Side-chain substitutions in a minibinder against a thioredoxin domain

The target is the thioredoxin domain of the protein disulfide-isomerase A6 homolog from Caenorhabditis elegans: MYSKKDDVVELTEANFQSKVINSDDIWIVEFYAPWCGHCKSLVPEYKKAASALKGVAKVGAVDMTQHQSVGGPYNVQGFPTLKIFGADKKKPTDYNGQRTAQAIADSVLAEAK

The starting design is a minibinder of 68 residues: SRRRRINRRYRRRERRRFLRLARRHGMDIDDMSDDEIDSAVDFFVDLYERQGGDESQADELFSRFVNN

The two are predicted to dock like this:
Amino acid sequence: MYSKKDDVVELTEANFQSKVINSDDIWIVEFYAPWCGHCKSLVPEYKKAASALKGVAKVGAVDMTQHQSVGGPYNVQGFPTLKIFGADKKKPTDYNGQRTAQAIADSVLAEAK
Amino acid sequence: SRRRRINRRYRRRERRRFLRLARRHGMDIDDMSDDEIDSAVDFFVDLYERQGGDESQADELFSRFVNN
């Protein structure tokens, strides 16, 4: 769903700690599955949000069919689940706003302030 | 072995459950490869086992992870 050519970072069991938790960057992270309908619909908007946030915040996605352990600490109970990892990486917040690039980017920018 | 036979029978049953729920919830399985279907079945088998296997919850759980 996401490639190295887009600004969405693929997050895995191998890189989540170093890229998200041990980082000064604000992250928004999608927990998804490739076969999830609303996850597929989100892709173009999430890519736009990632492009808009370059240099300000990081945008990542976890394929939970391959990297299920990443979502365990965050009690992910449905897909897509969007969480913002702000200054306190131990306490990410749920993003439950509109699934548009503008709304996502605005919410992440608000966290960055 | 007995473990492998049980796993094959169990897996066939769970694949049938997945396909039934996918049709009921309007999931477009015709665009899914066999590997994608197997991945989805594996995910939902694990999910149902964590939830105690209660059939009455299967539609709600399926919907949350397919179209939340």

The site on the target is built largely from loops and includes the aromatic residues Trp35 and Phe79. Binder residues Met27, Met32, Ala40, Phe43, Phe44 and Val66 gather around target Trp35, while binder Phe43 and Phe65 touch target Phe79. The binder's tail, Asn67 and Asn68, forms hydrogen bonds with target His38, Phe79, Pro80 and Arg99.

All structures and outcomes here are computed, and none comes from an assay. Each round makes substitutions in the parent, the best binder design so far, and compares the result with it.

In round 1, introducing Phe43Leu is predicted to raise binding to the target. In binder helix 3, phenylalanine lies against target Trp35 and Phe79. Leucine leaves Trp35, keeps Phe79 and reaches target Met64, Thr65 and Gln68, suggesting that a smaller, branched side chain fits this patch better. Nearby contacts rearrange: binder Phe44 leaves target Trp35, binder Leu47 takes over from Arg64 and Phe65 at target Gln77, and binder Phe65 gains a backbone hydrogen bond with target Phe79. Leu43 is carried forward.

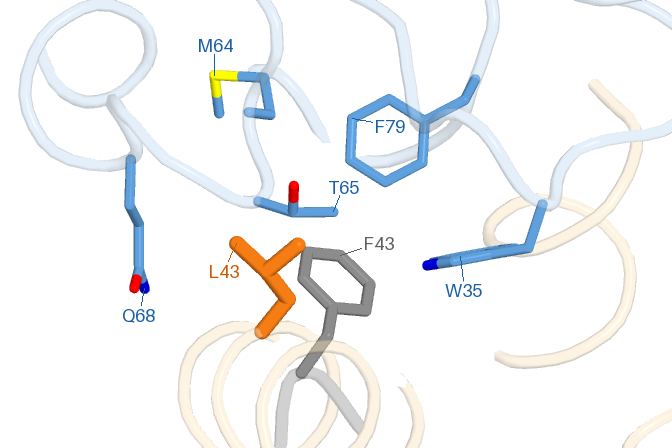
Phe43Leu beside target Trp35, Met64, Thr65, Gln68 and Phe79, with the old side chain gray, the new one orange and target residues blue. The close-ups each come from a single predicted structure, whose polar contacts are dashed; the discussion ignores those that don't recur across predictions.

Round 2 makes the substitution Phe65Leu, which underperforms the parent in predicted binding. The parent's ring, in helix 4, rests against target Trp35 and Phe79, whereas the variant cannot be placed reliably on the target. Leucine is also hydrophobic, so the size and flat shape of the ring probably matter. Phe65 stays.

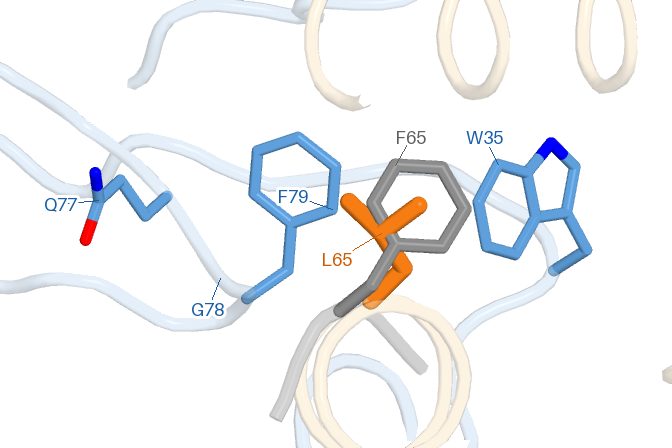
Phe65Leu beside target Trp35, Gln77, Gly78 and Phe79.

Following Leu43Phe/Arg64His in round 3, modelled binding is reduced. The restored phenylalanine trades target Met64, Thr65 and Gln68 for Trp35. In helix 4, binder Arg64 has a backbone hydrogen bond with target Phe79, but histidine only grazes target Gln77. Undoing round 1 could account for the loss, leaving the histidine's share unknown. Neither substitution is kept.

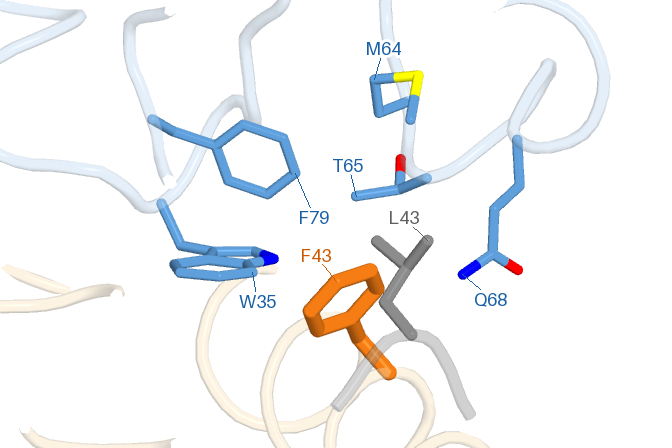
Leu43Phe beside target Trp35, Met64, Thr65, Gln68 and Phe79.

In round 4, predicted affinity after Leu43Phe/Arg64Val stands below that of the parent. Phe43 makes the same trade, and valine scarcely reaches target Gln77. The binder also shifts: its Phe44 returns to target Trp35, while its Phe65 loses that tryptophan and the backbone bond to target Phe79. The reversal is again a plausible cause, though the substitutions cannot be separated. The parent is retained.

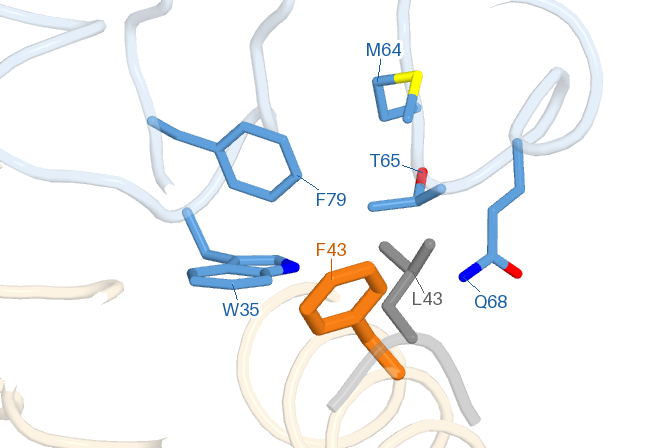
Leu43Phe, from the pair with Arg64Val, among target Trp35, Met64, Thr65, Gln68 and Phe79.

Round 5 brings Asn67Met: a worse binder, by prediction. The tail asparagine lies against target His38 and hydrogen-bonds to the backbone of target Gly37 and His38. With methionine, no dependable bound arrangement emerges, perhaps because a nonpolar side chain cannot satisfy those backbone groups. Asn67 stays.

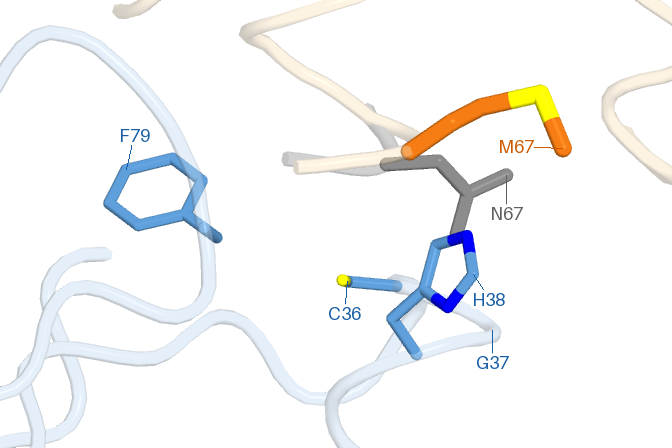
Asn67Met beside target Cys36, Gly37, His38 and Phe79.

In round 6, the computed binding outcome for Gln51Asp/Asn67Leu, relative to the parent, is a large loss. Binder Gln51, in helix 3, only brushes target Asn75 and Gln77, and aspartate puts a charge there. Leucine removes the amide facing target Gly37 and His38. The variant's placement is uncertain, and either change may contribute. Both are discarded.

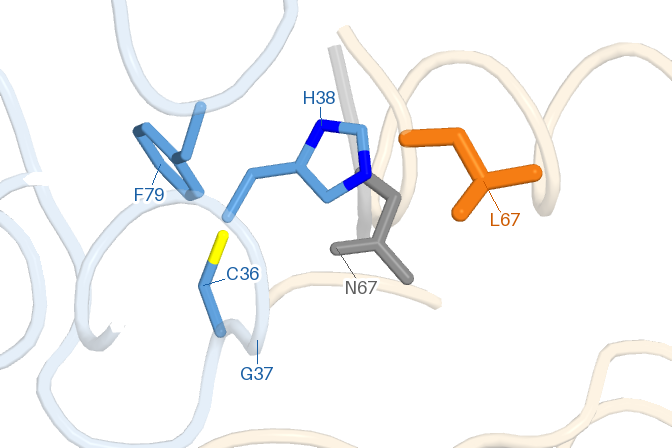
Asn67Leu beside target Cys36, Gly37, His38 and Phe79.

Introducing Phe65His/Asn68Arg in round 7 is expected to lower binding sharply. The parent's Asn68 fits against target Gly78 and Phe79 and hydrogen-bonds to the backbone of target Pro80. Arginine may be too long for that space, and histidine at position 65 too polar for target Trp35 and Phe79. No reliable complex is available to distinguish these explanations, and the parent stands.

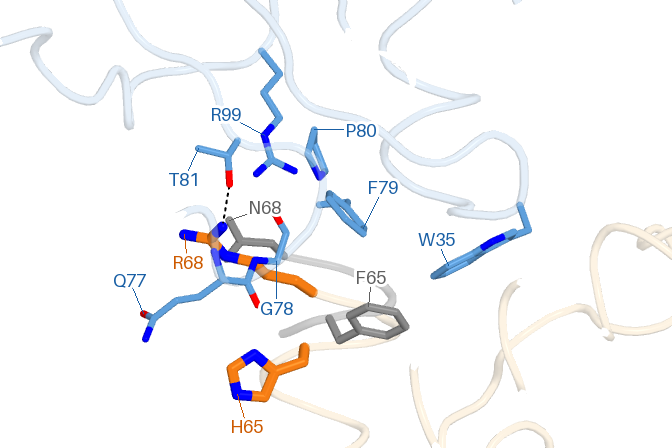
Phe65His and Asn68Arg with target Trp35, Gln77 to Thr81, and Arg99.

Round 8 makes the substitution Val66Ile, which outperforms the parent in predicted binding. At this helix 4 position, both side chains rest on target Trp35, so the contacts alone do not explain the gain. Isoleucine keeps valine's branching and adds a carbon, which may cover the indole ring more fully. Ile66 joins Leu43 in the parent.

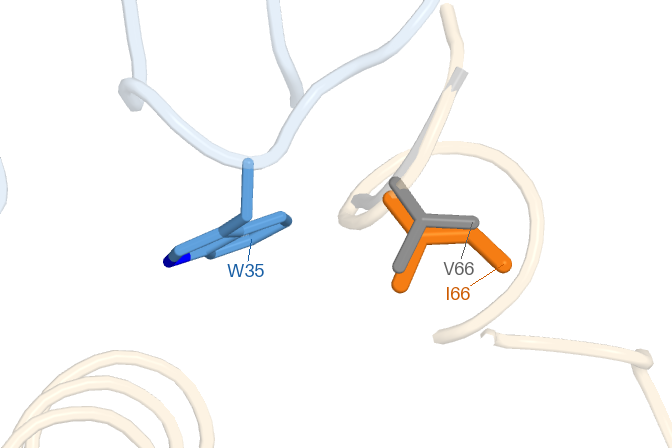
Val66Ile beside target Trp35.

Following Ala40Leu/Phe65Trp in round 9, modelled binding is greatly reduced. Binder Ala40, in helix 3, and Phe65 both touch target Trp35 in the parent, and the variant finds no convincing position on the target. Both replacements are larger, so crowding around the tryptophan is plausible, though neither can be blamed alone. Neither is kept.

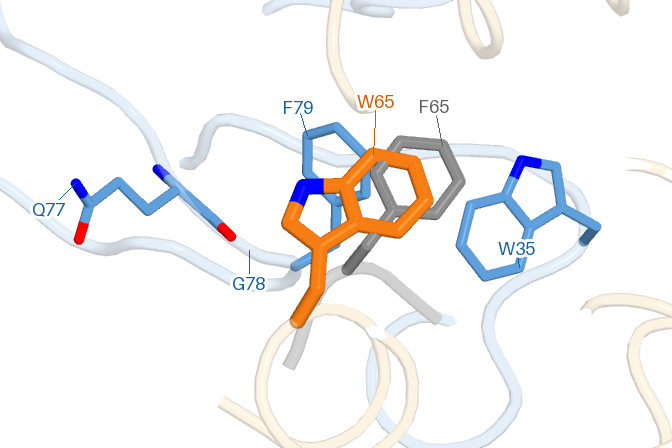
Phe65Trp beside target Trp35, Gln77, Gly78 and Phe79.

In round 10, predicted affinity after Asn67Ser stands below that of the parent. Asparagine lies against target His38 and hydrogen-bonds to it, while serine hardly meets it. Elsewhere, binder Ser39 gains contact with target Thr65, and binder Arg64 loses its backbone bond to target Phe79. Taken with the methionine result, this suggests that position 67 needs both polarity and suitable reach. Asn67 is retained.

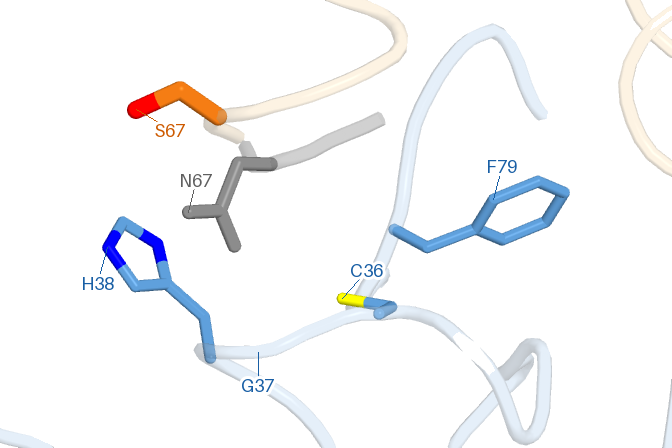
Asn67Ser beside target Cys36, Gly37, His38 and Phe79.

Round 11 brings Met27Leu/Leu47Val: a better binder, by prediction. Each position keeps its partner, loop residue 27 against target Trp35 and helix 3 residue 47 against target Gln77. Binder Arg50 gains a hydrogen bond to the backbone of target Gly72, while binder Arg64 loses its bond to target Phe79. The smaller valine may let the helix settle, or leucine may sit more firmly than flexible methionine, but the credit belongs to the pair. Both are carried forward.

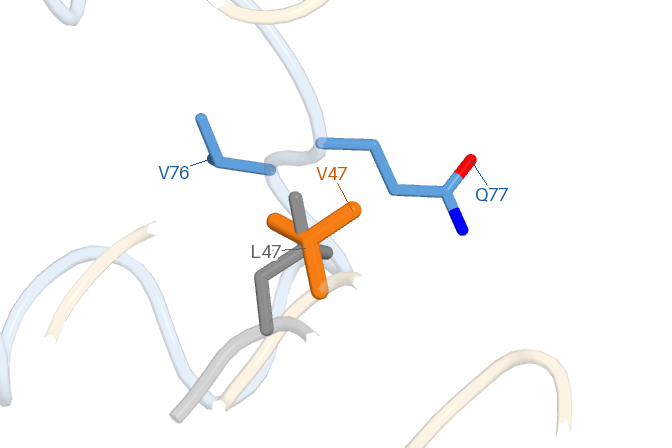
Leu47Val beside target Val76 and Gln77.

In round 12, the computed binding outcome for Asn68Asp, relative to the parent, is a loss. The residue's backbone still bonds to target His38, Phe79 and Arg99, but its packing against target Gly78 and Phe79 and its bond to target Pro80 disappear. Binder Arg50 also lets go of target Gly72. A likely reason is that asparagine can donate a hydrogen bond to proline's backbone carbonyl, whereas charged aspartate cannot. Asn68 stays.

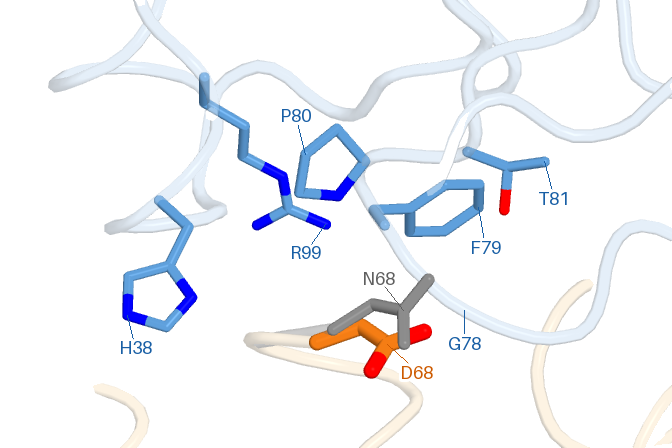
Asn68Asp with target His38, Gly78 to Thr81, and Arg99.

Introducing Asp42Tyr/Asn67Leu in round 13 is predicted to lower binding steeply. Binder Asp42, in helix 3, only skims target Gln68, while Asn67 bonds to the backbone of target Gly37 and His38. The variant has no trustworthy bound position. Loss of the amide would fit the earlier results at position 67, but the bulky tyrosine may also contribute. Both are dropped.

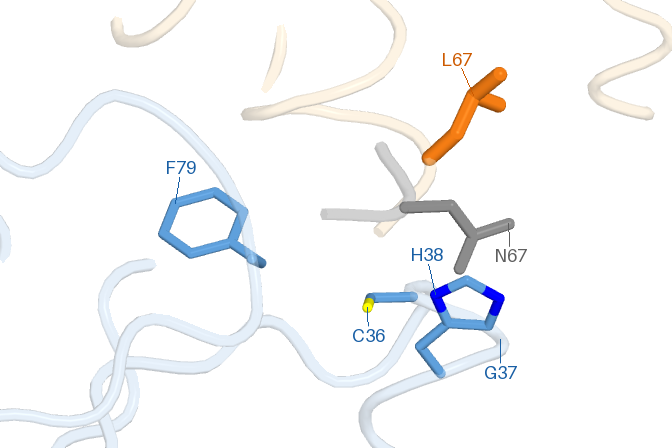
Asn67Leu, with the variant laid onto the parent's pose, beside target Cys36, Gly37, His38 and Phe79.

Round 14 makes the substitution Gln57Lys, which roughly matches the parent in predicted binding. Neither side chain at this helix 4 position has lasting contact with the target, which probably explains why the added charge matters little. The parent keeps Gln57.

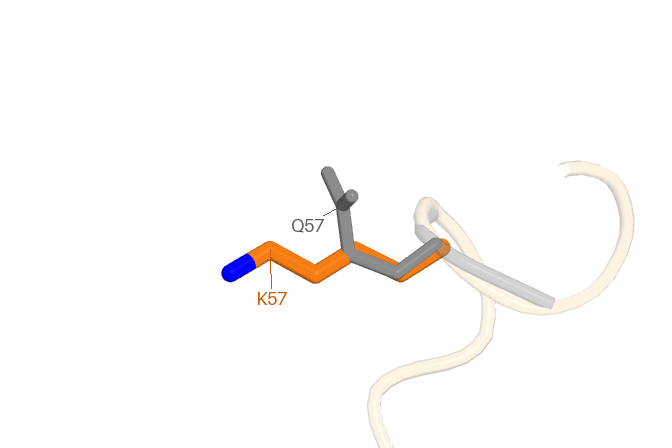
Gln57Lys, with no target residue close enough to be drawn.

Following Phe65Arg/Asn68Tyr in round 15, modelled binding is greatly reduced. Arginine puts a charge where a phenyl ring meets target Trp35 and Phe79, and tyrosine puts a large ring where a small amide bonds to target Pro80. Either mismatch could explain why the variant cannot be positioned with confidence. The parent is unchanged.

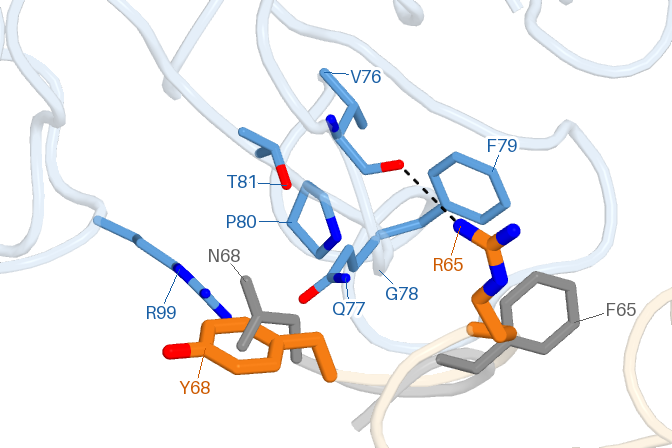
Phe65Arg and Asn68Tyr with target Val76 to Thr81 and Arg99.

In round 16, predicted affinity after Arg11Phe/Gln51Asn stands above that of the parent. Binder position 11, in helix 2, has no persistent target contact before or after. Gln51 also has none in this parent, but the shorter asparagine hydrogen-bonds to target Gln77. That bond offers a plausible explanation, although an indirect effect of Phe11 cannot be excluded. Both are kept.

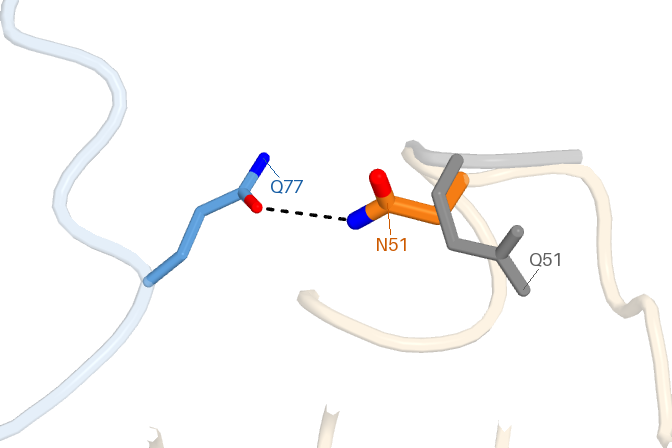
Gln51Asn beside target Gln77.

The best design overall carries Arg11Phe/Met27Leu/Leu43 in place of Phe43/Leu47Val/Gln51Asn/Val66Ile. Its interface is modelled with confidence, and it is predicted to bind far better than the starting design. Its sequence is: SRRRRINRRYFRRERRRFLRLARRHGLDIDDMSDDEIDSAVDLFVDVYERNGGDESQADELFSRFINN

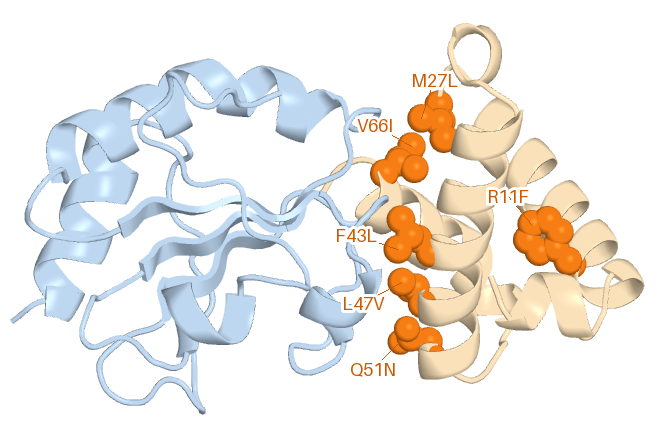
The final complex, with the target pale blue, the binder pale orange and the side chains that differ from the start as orange spheres.

The predictions favor a binder that surrounds target Trp35 with hydrophobic side chains, here Leu27, Met32, Ala40, Phe65 and Ile66. Isoleucine is preferred to valine at binder position 66, and phenylalanine to leucine at 65, where the ring also meets target Phe79. At binder position 43, leucine suits the patch formed by target Met64, Thr65, Gln68 and Phe79 better than phenylalanine does. Along the same helix, binder Val47 rests on target Gln77, while polar Ser39, Arg50 and Asn51 bond to target Thr65, Gly72 and Gln77, respectively, though their individual contributions are untested.

In the binder's tail, the predictions favor compact amides: Asn67 for the backbone of target Gly37 and His38, and Asn68 for target Gly78 to Pro80. They argue against nonpolar or shorter side chains at position 67 and an acid at 68. On the less direct evidence of paired substitutions, they also discourage extra bulk at 40, 65 or 68, and polar or charged replacements for Phe65.